# Substitutions in a nanobody against a TonB C-terminal domain protein

A tyrosine on one of the target's helices, ringed by nanobody side chains, was the landmark of this site. Beside it lay a hydrophobic helix face and a strand, with an arginine on each. The target was a TonB C-terminal domain-containing protein from Komagataeibacter nataicola.

Target sequence: MKLNHPIGAALLLAVTGWASLARTAIAGDLQTYIQVTVTSPYGPAFNRKIANAINKVTYYPLESSRHGEQGIASVHVVVRNSDGVVTSHRLTRATGFYYLDVQSCLAASRYIHLPTNPRLTTDYYTADVDFHYLMARTP

Starting nanobody: QVQLQESGGGLVQAGGSLRLSCAASGSISSSDIMGWYRQAPGKQREFVAISISEYLYYAGSVKGRFTISRDNAKNTVYLQMNSLEPEDTAVYYCNVITRRADYWGQGTQVTVSA

Computed backbone of the complex, before any changes:
Amino acid sequence: MKLNHPIGAALLLAVTGWASLARTAIAGDLQTYIQVTVTSPYGPAFNRKIANAINKVTYYPLESSRHGEQGIASVHVVVRNSDGVVTSHRLTRATGFYYLDVQSCLAASRYIHLPTNPRLTTDYYTADVDFHYLMARTP
Amino acid sequence: QVQLQESGGGLVQAGGSLRLSCAASGSISSSDIMGWYRQAPGKQREFVAISISEYLYYAGSVKGRFTISRDNAKNTVYLQMNSLEPEDTAVYYCNVITRRADYWGQGTQVTVSA
């Protein structure tokens, strides 16, 4: 997971009840996490390269973190294999939150060129990108 | 390049209606984000309504009163504003977000009198 806010990082490890940590008197910092996963027919190593590239340019929008907005967005991308330019994208699953869904579209299409696949002879490849936006308290 | 041309702003009494239009020139996909923001005097620009493909999003303050619609054949987005309140007074900006850049219209004034 990637932390993209100065409020720190954590998994969903919050312990129920107020007695679990010394910091429960001040409430644990609410932290943002993003996990990017990729589905394509080109194998797990290539999928991981795409996910890693997108993850580098993915951030949790401040307005979403302020309002506790979470969910999964999915973006289908068409990528030109010669240079990694995303030539087309489509939001296929919405979180329903404006800032999360816009960020997902931009991270998958605008902010980065994606890896090329030299084993493909086609001009284009496609992939499905899942953005998992999660907020959790740190211990 | 995308050029945006807005129309439909004006003066209306509270409870009235206006319809804003924004025509985009250039290459726009149905997957590109089109919508409306507004800025009242002394306030930050705020999200009003947008569409991404078939998904529609509204700010809480306008939900149920405003309706965004889109004519992809004309590259045009509309904002039907009903039950207008003085608090809706602002400059309304058309916005298009593509994989390449953000585009903004010049803004159109909407003024709602008590």

All structures and binding outcomes here were computed predictions, and none was measured. Numbering is sequential along each chain and follows no antibody scheme.

The landmark, target Tyr98, met the binder's framework and CDR2. CDR2 also covered the target strand around Arg90 and Leu91, CDR1 touched target His89 and Val102, and CDR3 gathered around target Arg110. Each round began from the best design so far, called the parent.

1. Binder isoleucine 50 went to lysine and arginine 99 to lysine. Ile50 had rested on target Tyr98, while Arg99 had hydrogen-bonded to the backbone of target Val86 and touched Thr87 and Ser109. The predicted outcome was no real change in binding, and the parent stayed. Lys50 still lay on Tyr98, though binder Tyr37 lost its hydrogen bond there, and the Lys99 backbone bonded to target Arg110. Lysine's long chain probably made it a passable replacement at both positions.

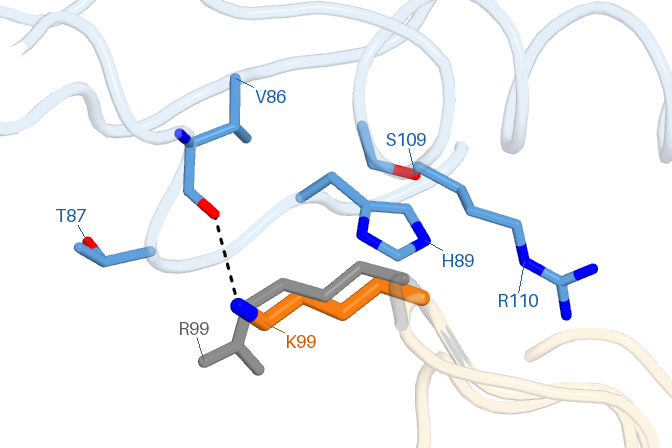
Arginine 99 to lysine near target Val86, Thr87 and Arg110, with the old side chain gray, the new one orange and target residues blue. Dashes in these pictures mark polar contacts in a single prediction; the text follows the consensus of the predictions, so the two can differ.

2. Binder isoleucine 52 went to valine and tyrosine 55 to glutamate. Ile52 had sat among target Leu91, Asp101 and Val102, and Tyr55 had covered Leu91 and Ala94 while bonding to the Thr92 backbone. Following these substitutions, predicted binding was greatly reduced. The variant could not be placed reliably. Both changes removed nonpolar surface over Leu91, a plausible cause, though their effects could not be separated.

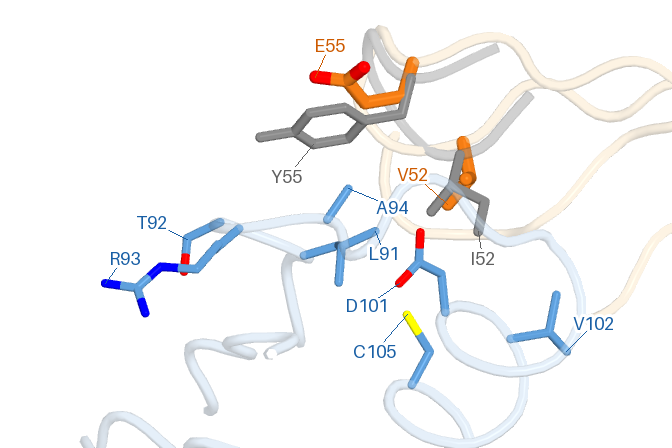
Tyrosine 55 to glutamate and isoleucine 52 to valine, overlaid on the parent's pose near target Leu91, Ala94 and Val102.

3. Binder isoleucine 50, on target Tyr98, went to tyrosine, and serine 53, which only grazed target Arg90, to aspartate. With this pair, predicted affinity rose, and the variant became the parent. Tyr50 stayed against Tyr98, although the hydrogen bond from binder Tyr37 was lost. Asp53 lay against Arg90, formed a salt bridge with it and bonded to the backbone of target Leu91. These new polar contacts seemed the likelier source of the gain, but this round alone could not establish that.

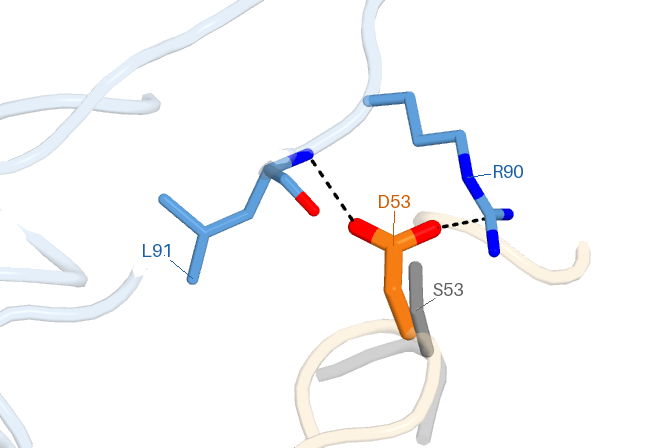
Serine 53 to aspartate beside target Arg90 and Leu91.

4. Binder serine 31 went to lysine and tyrosine 57 to threonine. Ser31 had bonded to the backbone of target His89. Tyr57 had lain across target Gly96, Phe97, Tyr98 and Asp101, hydrogen-bonding to the last. The outcome was a large loss of predicted binding. The nanobody adopted a different pose, with Lys31 on target Tyr98 and Tyr99, and Thr57 on target Tyr111. Either substitution could have unseated it.

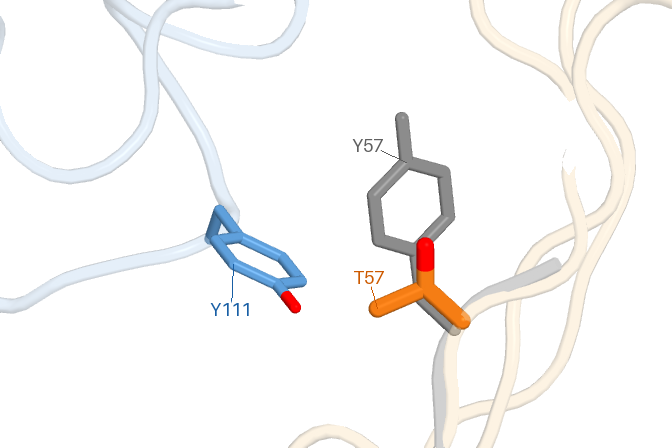
Tyrosine 57 to threonine near target Tyr111, with the parent overlaid on the variant's pose.

5. Binder aspartate 53 went to glutamate and tyrosine 57 again to threonine. Asp53 had held target Arg90 and the Leu91 backbone, and Tyr57 the patch around target Phe97. Following the two changes, modelled binding was sharply reduced, and no dependable pose emerged. Threonine was probably too short to replace the ring, though the longer acid may also have contributed.

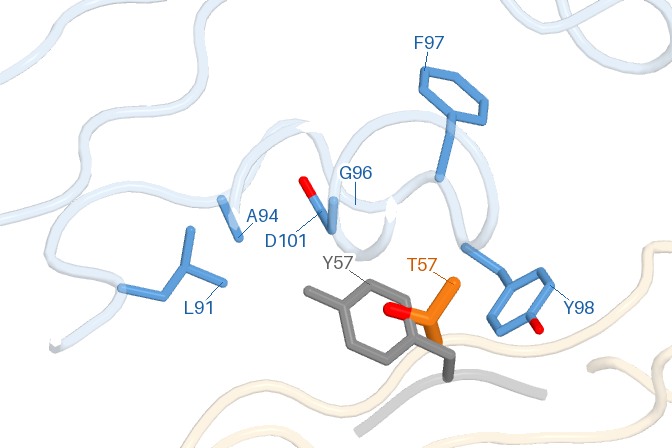
Tyrosine 57 to threonine beside target Gly96, Phe97, Tyr98 and Asp101.

6. Binder tyrosine 57, the hydrogen-bond partner of target Asp101, went to arginine. With this single substitution, predicted affinity fell steeply. The binding geometry was left uncertain. Arginine might in principle have paired with the aspartate, so the result suggested that the shape of the tyrosine mattered more than a complementary charge.

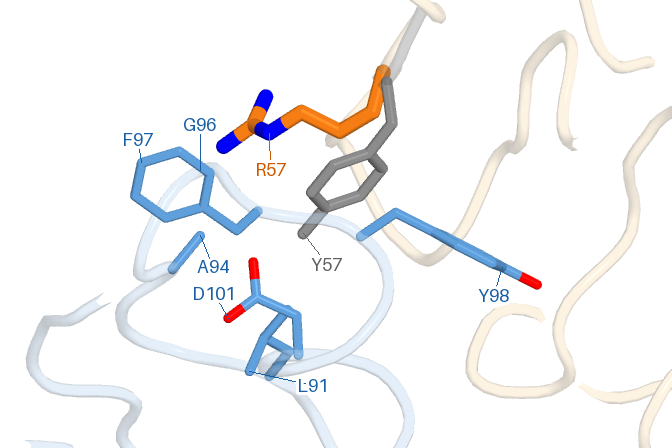
Tyrosine 57 to arginine, overlaid on the parent's pose near target Phe97, Tyr98 and Asp101.

7. Binder serine 31 went to aspartate and alanine 101 to glutamate. Ser31 had bonded to the backbone of target His89, and the Ala101 backbone to target Arg110. The outcome was a predicted gain in binding, and both substitutions were carried forward. Both hydrogen bonds survived, Asp31 settled against target Ser88 and His89, and binder Arg99 also reached His89. However, binder Ile33 left target Val102, and Asp53 lost its salt bridge. Closer packing or added negative charge near the target's arginines may have helped, but neither substitution was tested alone.

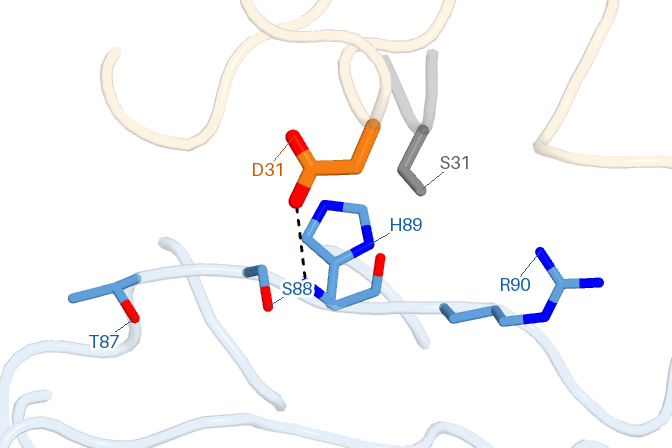
Serine 31 to aspartate beside target Ser88, His89 and Arg90.

8. Binder arginine 99 went to tyrosine, as did arginine 100. Arg99 had bonded to the backbones of target Val86 and Thr87 and lain along His89 and Ser109, whereas Arg100 had only brushed target Arg110. Following the double substitution, computed binding was much reduced. Tyr99 met Ser109 and Arg110 instead, Tyr100 remained marginal, and binder Asp31 lost its packing against His89. The loss of Arg99's backbone partners was a likely contributor.

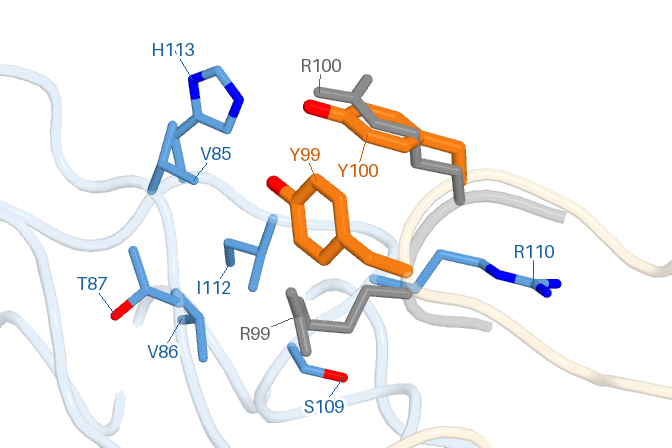
Arginines 99 and 100 to tyrosine near target Val86, Thr87, Ser109 and Arg110.

9. Binder arginine 99, which had stretched to target Val86 and Thr87, went to serine. With this change alone, predicted affinity fell a long way. Ser99 made only a glancing contact with target Arg110, and a new hydrogen bond from binder Asp31 to target Ser88 did not compensate. The position appeared to need length, positive charge or both.

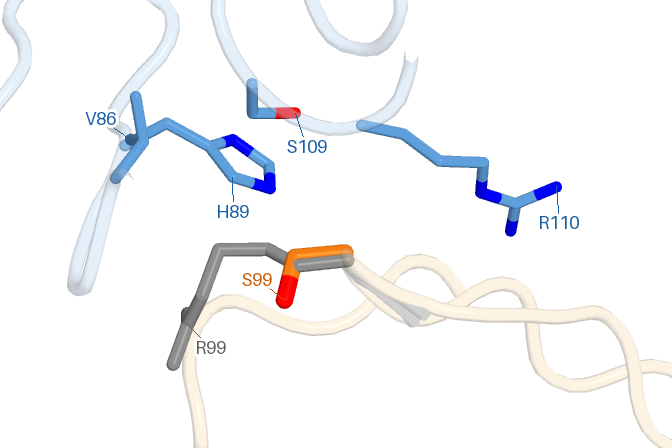
Arginine 99 to serine near target Val86, His89, Ser109 and Arg110, with the parent overlaid on the variant's pose.

10. Binder isoleucine 52 went to alanine, as did isoleucine 97. The first had nestled against target Leu91, Asp101 and Val102, the second against target Leu106. The predicted outcome was a severe loss of binding, with no trustworthy placement of the nanobody. Two methyl groups were presumably too small to cover the hydrophobic face, although the cost of each truncation was unknown.

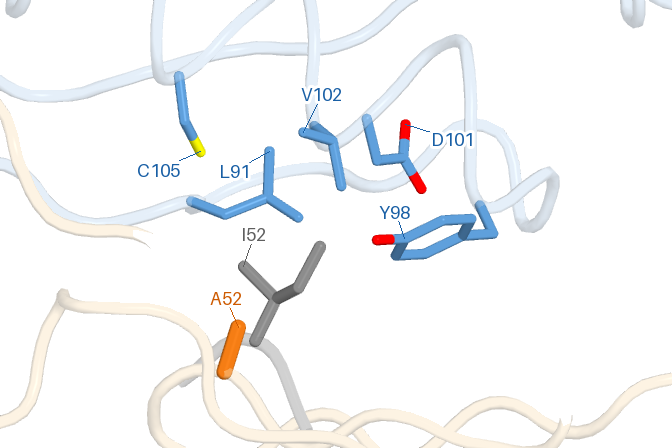
Isoleucine 52 to alanine, overlaid on the parent's pose near target Leu91, Asp101 and Val102.

11. Binder tyrosine 50 went back to isoleucine and aspartate 53 back to serine. Tyr50 had touched target Tyr98, and Asp53 target Arg90 and the Leu91 backbone. Following the reversion, predicted binding was reduced. Ile50 still met Tyr98, but Ser53 scarcely reached Arg90. Binder Asp31 also lost its bond to target His89, and Arg99 loosened from Val86 and His89, suggesting that the contacts along this strand depended on one another.

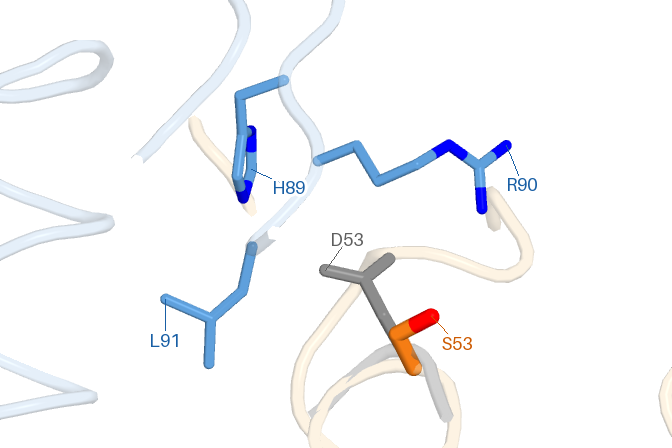
Aspartate 53 to serine beside target His89, Arg90 and Leu91.

12. Binder tyrosine 57, which had spanned target Gly96 to Tyr98 and bonded to Asp101, went to tryptophan. With this substitution, expected affinity fell sharply. Trp57 touched target Ala94 and Gly96 but gave up Phe97, Tyr98 and Asp101, and binder Ile52 came off target Val102. Aromatic character was apparently not enough, since the bulkier indole reproduced neither the fit nor the hydrogen bond of the phenol.

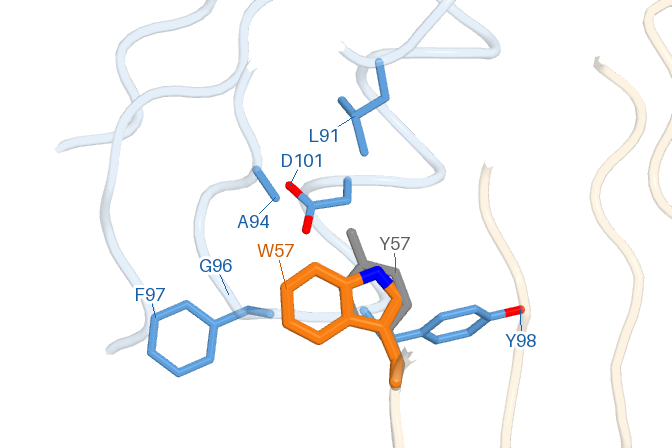
Tyrosine 57 to tryptophan among target Ala94, Gly96, Phe97, Tyr98 and Asp101.

13. Binder isoleucine 97, on target Leu106, went to leucine, and aspartate 102, salt-bridged to target Arg110, also went to leucine. The outcome was a heavy loss of modelled binding. The pose was too uncertain to read contacts from. Leucine cannot form the salt bridge, which offered the simplest explanation, but altered branching at position 97 could also have mattered.

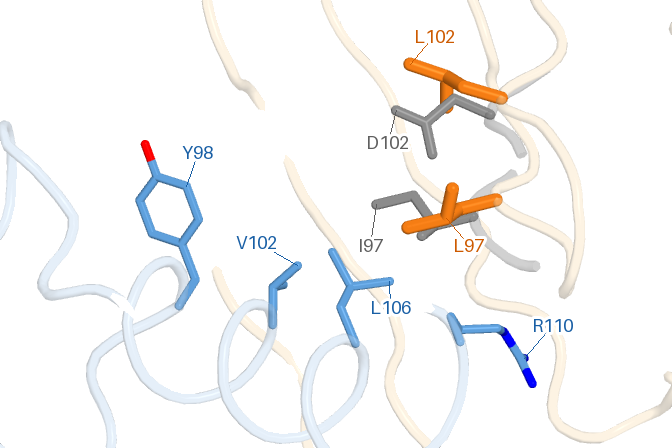
Isoleucine 97 and aspartate 102 to leucine near target Leu106 and Arg110.

14. Binder glutamate 54 went to glutamine and arginine 99 to tyrosine. Glu54 had formed a salt bridge with target Arg90, and Arg99 had held the backbones of target Val86 and Thr87. Following these changes, predicted binding was greatly reduced. Gln54 found no stable partner, Tyr99 merely leaned on Val86, and binder Asp31 lost its hold on target His89. Both substitutions removed a charge and polar contacts, so either could have been responsible.

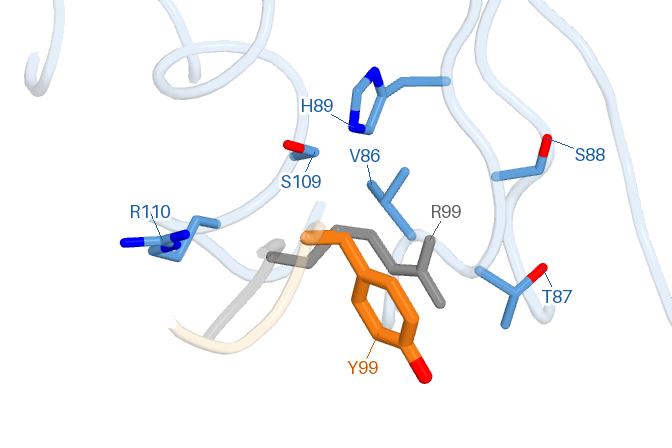
Arginine 99 to tyrosine near target Val86, Thr87, His89 and Ser109.

15. Binder aspartate 53, which had touched target Arg90 and bonded to the Leu91 backbone, went to serine on its own. With this reversion, predicted affinity fell. Ser53 hardly reached either residue, and binder Asp31 and Arg99 lost the same contacts as in round 11. This isolated a contribution from Asp53, which probably steadied the binder along the strand even without its salt bridge.

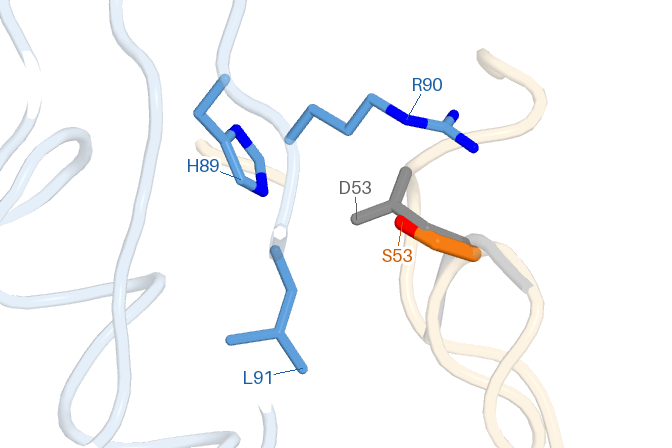
Aspartate 53 to serine next to target His89, Arg90 and Leu91.

16. Binder tyrosine 50, which had rested on target Tyr98, went to methionine. The outcome was a gain in predicted binding, and this variant became the parent. Met50 kept the Tyr98 contact and added target Val102. Its flexible, nonpolar chain probably followed the helix surface better than isoleucine, lysine or tyrosine, none of which had made that second contact.

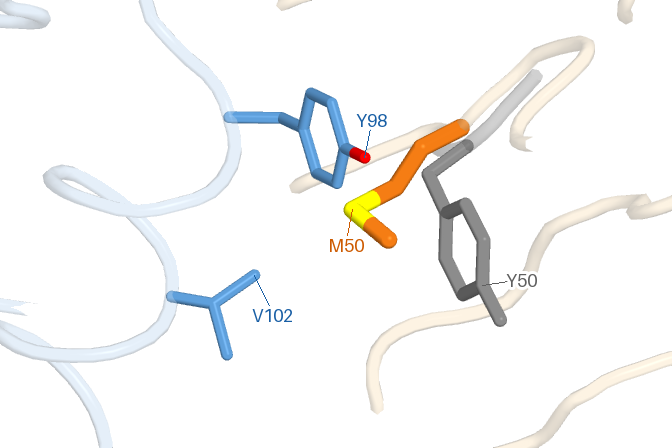
Tyrosine 50 to methionine beside target Tyr98 and Val102.

17. Binder arginine 99, still bonded to the backbones of target Val86 and Thr87, went to lysine. Following this substitution, predicted binding was essentially unaltered, and the parent was retained. Lys99 lacked those hydrogen bonds but lay along target Thr87, His89 and Ser109. Taken with the serine and tyrosine variants, this suggested that a long, flexible, basic side chain mattered more than the bonds themselves.

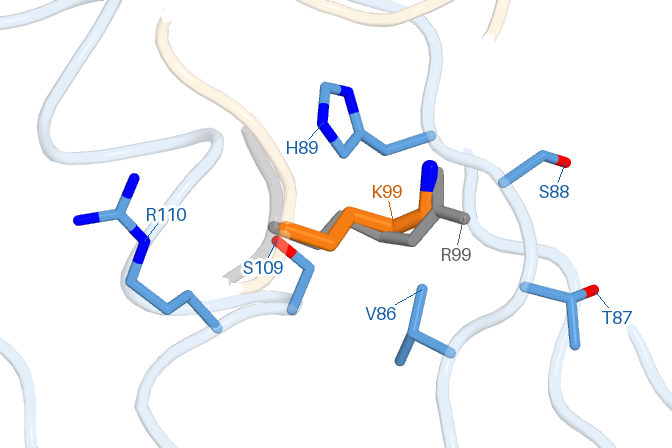
Arginine 99 to lysine near target Val86, Thr87, His89 and Ser109.

18. Binder arginine 100 went to leucine and aspartate 102 to arginine. Arg100 had skimmed target Arg110, while Asp102 had formed a salt bridge with it. With these substitutions, computed affinity fell steeply. Arg102 made almost no contact, and binder Glu101 lost its backbone bond to Arg110, although the backbones of binder Arg99 and Leu100 gained such bonds. Replacing an attractive charge with a repulsive one was the probable cause, but it was not tested alone.

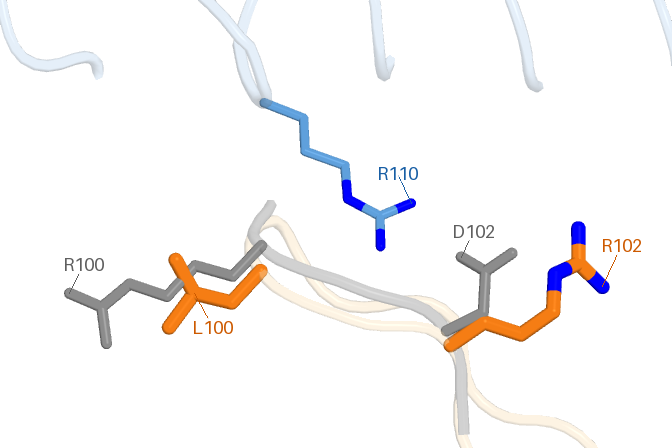
Arginine 100 to leucine and aspartate 102 to arginine beside target Arg110.

The best design came from round 16 and was predicted to bind far better than the starting nanobody, with a confidently modelled interface. It carried serine 31 to aspartate, isoleucine 50 to methionine, serine 53 to aspartate and alanine 101 to glutamate.

Final nanobody: QVQLQESGGGLVQAGGSLRLSCAASGSISSDDIMGWYRQAPGKQREFVAMSIDEYLYYAGSVKGRFTISRDNAKNTVYLQMNSLEPEDTAVYYCNVITRREDYWGQGTQVTVSA

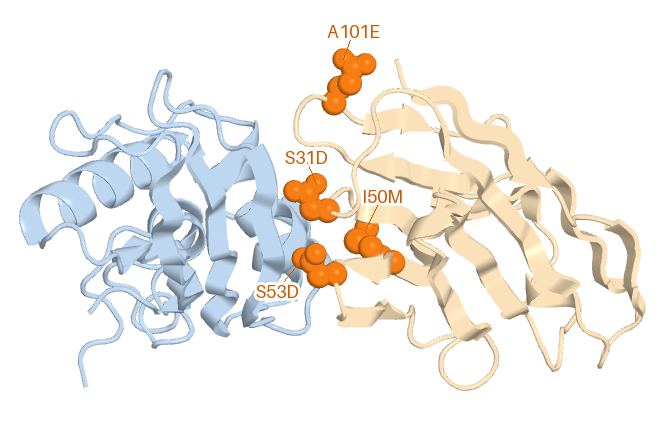
The whole final complex, with the target pale blue, the binder pale orange and side chains that differ from the start as orange spheres.

The predictions favored a closely fitted hydrophobic center flanked by acidic residues. At the center, they favored methionine at binder position 50, against target Tyr98 and Val102, and tyrosine at 57, with its ring on the target loop and a hydrogen bond to Asp101. Binder Ile52, Tyr55 and Ile97 covered target Leu91, Val102 and Leu106 and seemed worth keeping, although they were only changed in pairs.

Along the target strand, the predictions favored aspartate at binder position 53. Paired substitutions also supported binder Asp31 by target His89, Glu54 by target Arg90, and Glu101 and Asp102 by target Arg110. Binder position 99 was the exception to this acidic rim, with arginine and lysine serving about equally well. The predictions disfavored replacing Tyr57 even with another aromatic residue, shortening position 53 or 99 to serine, and combinations that trimmed the hydrophobic side chains, put tyrosine at 99 or removed the acids facing the target's arginines.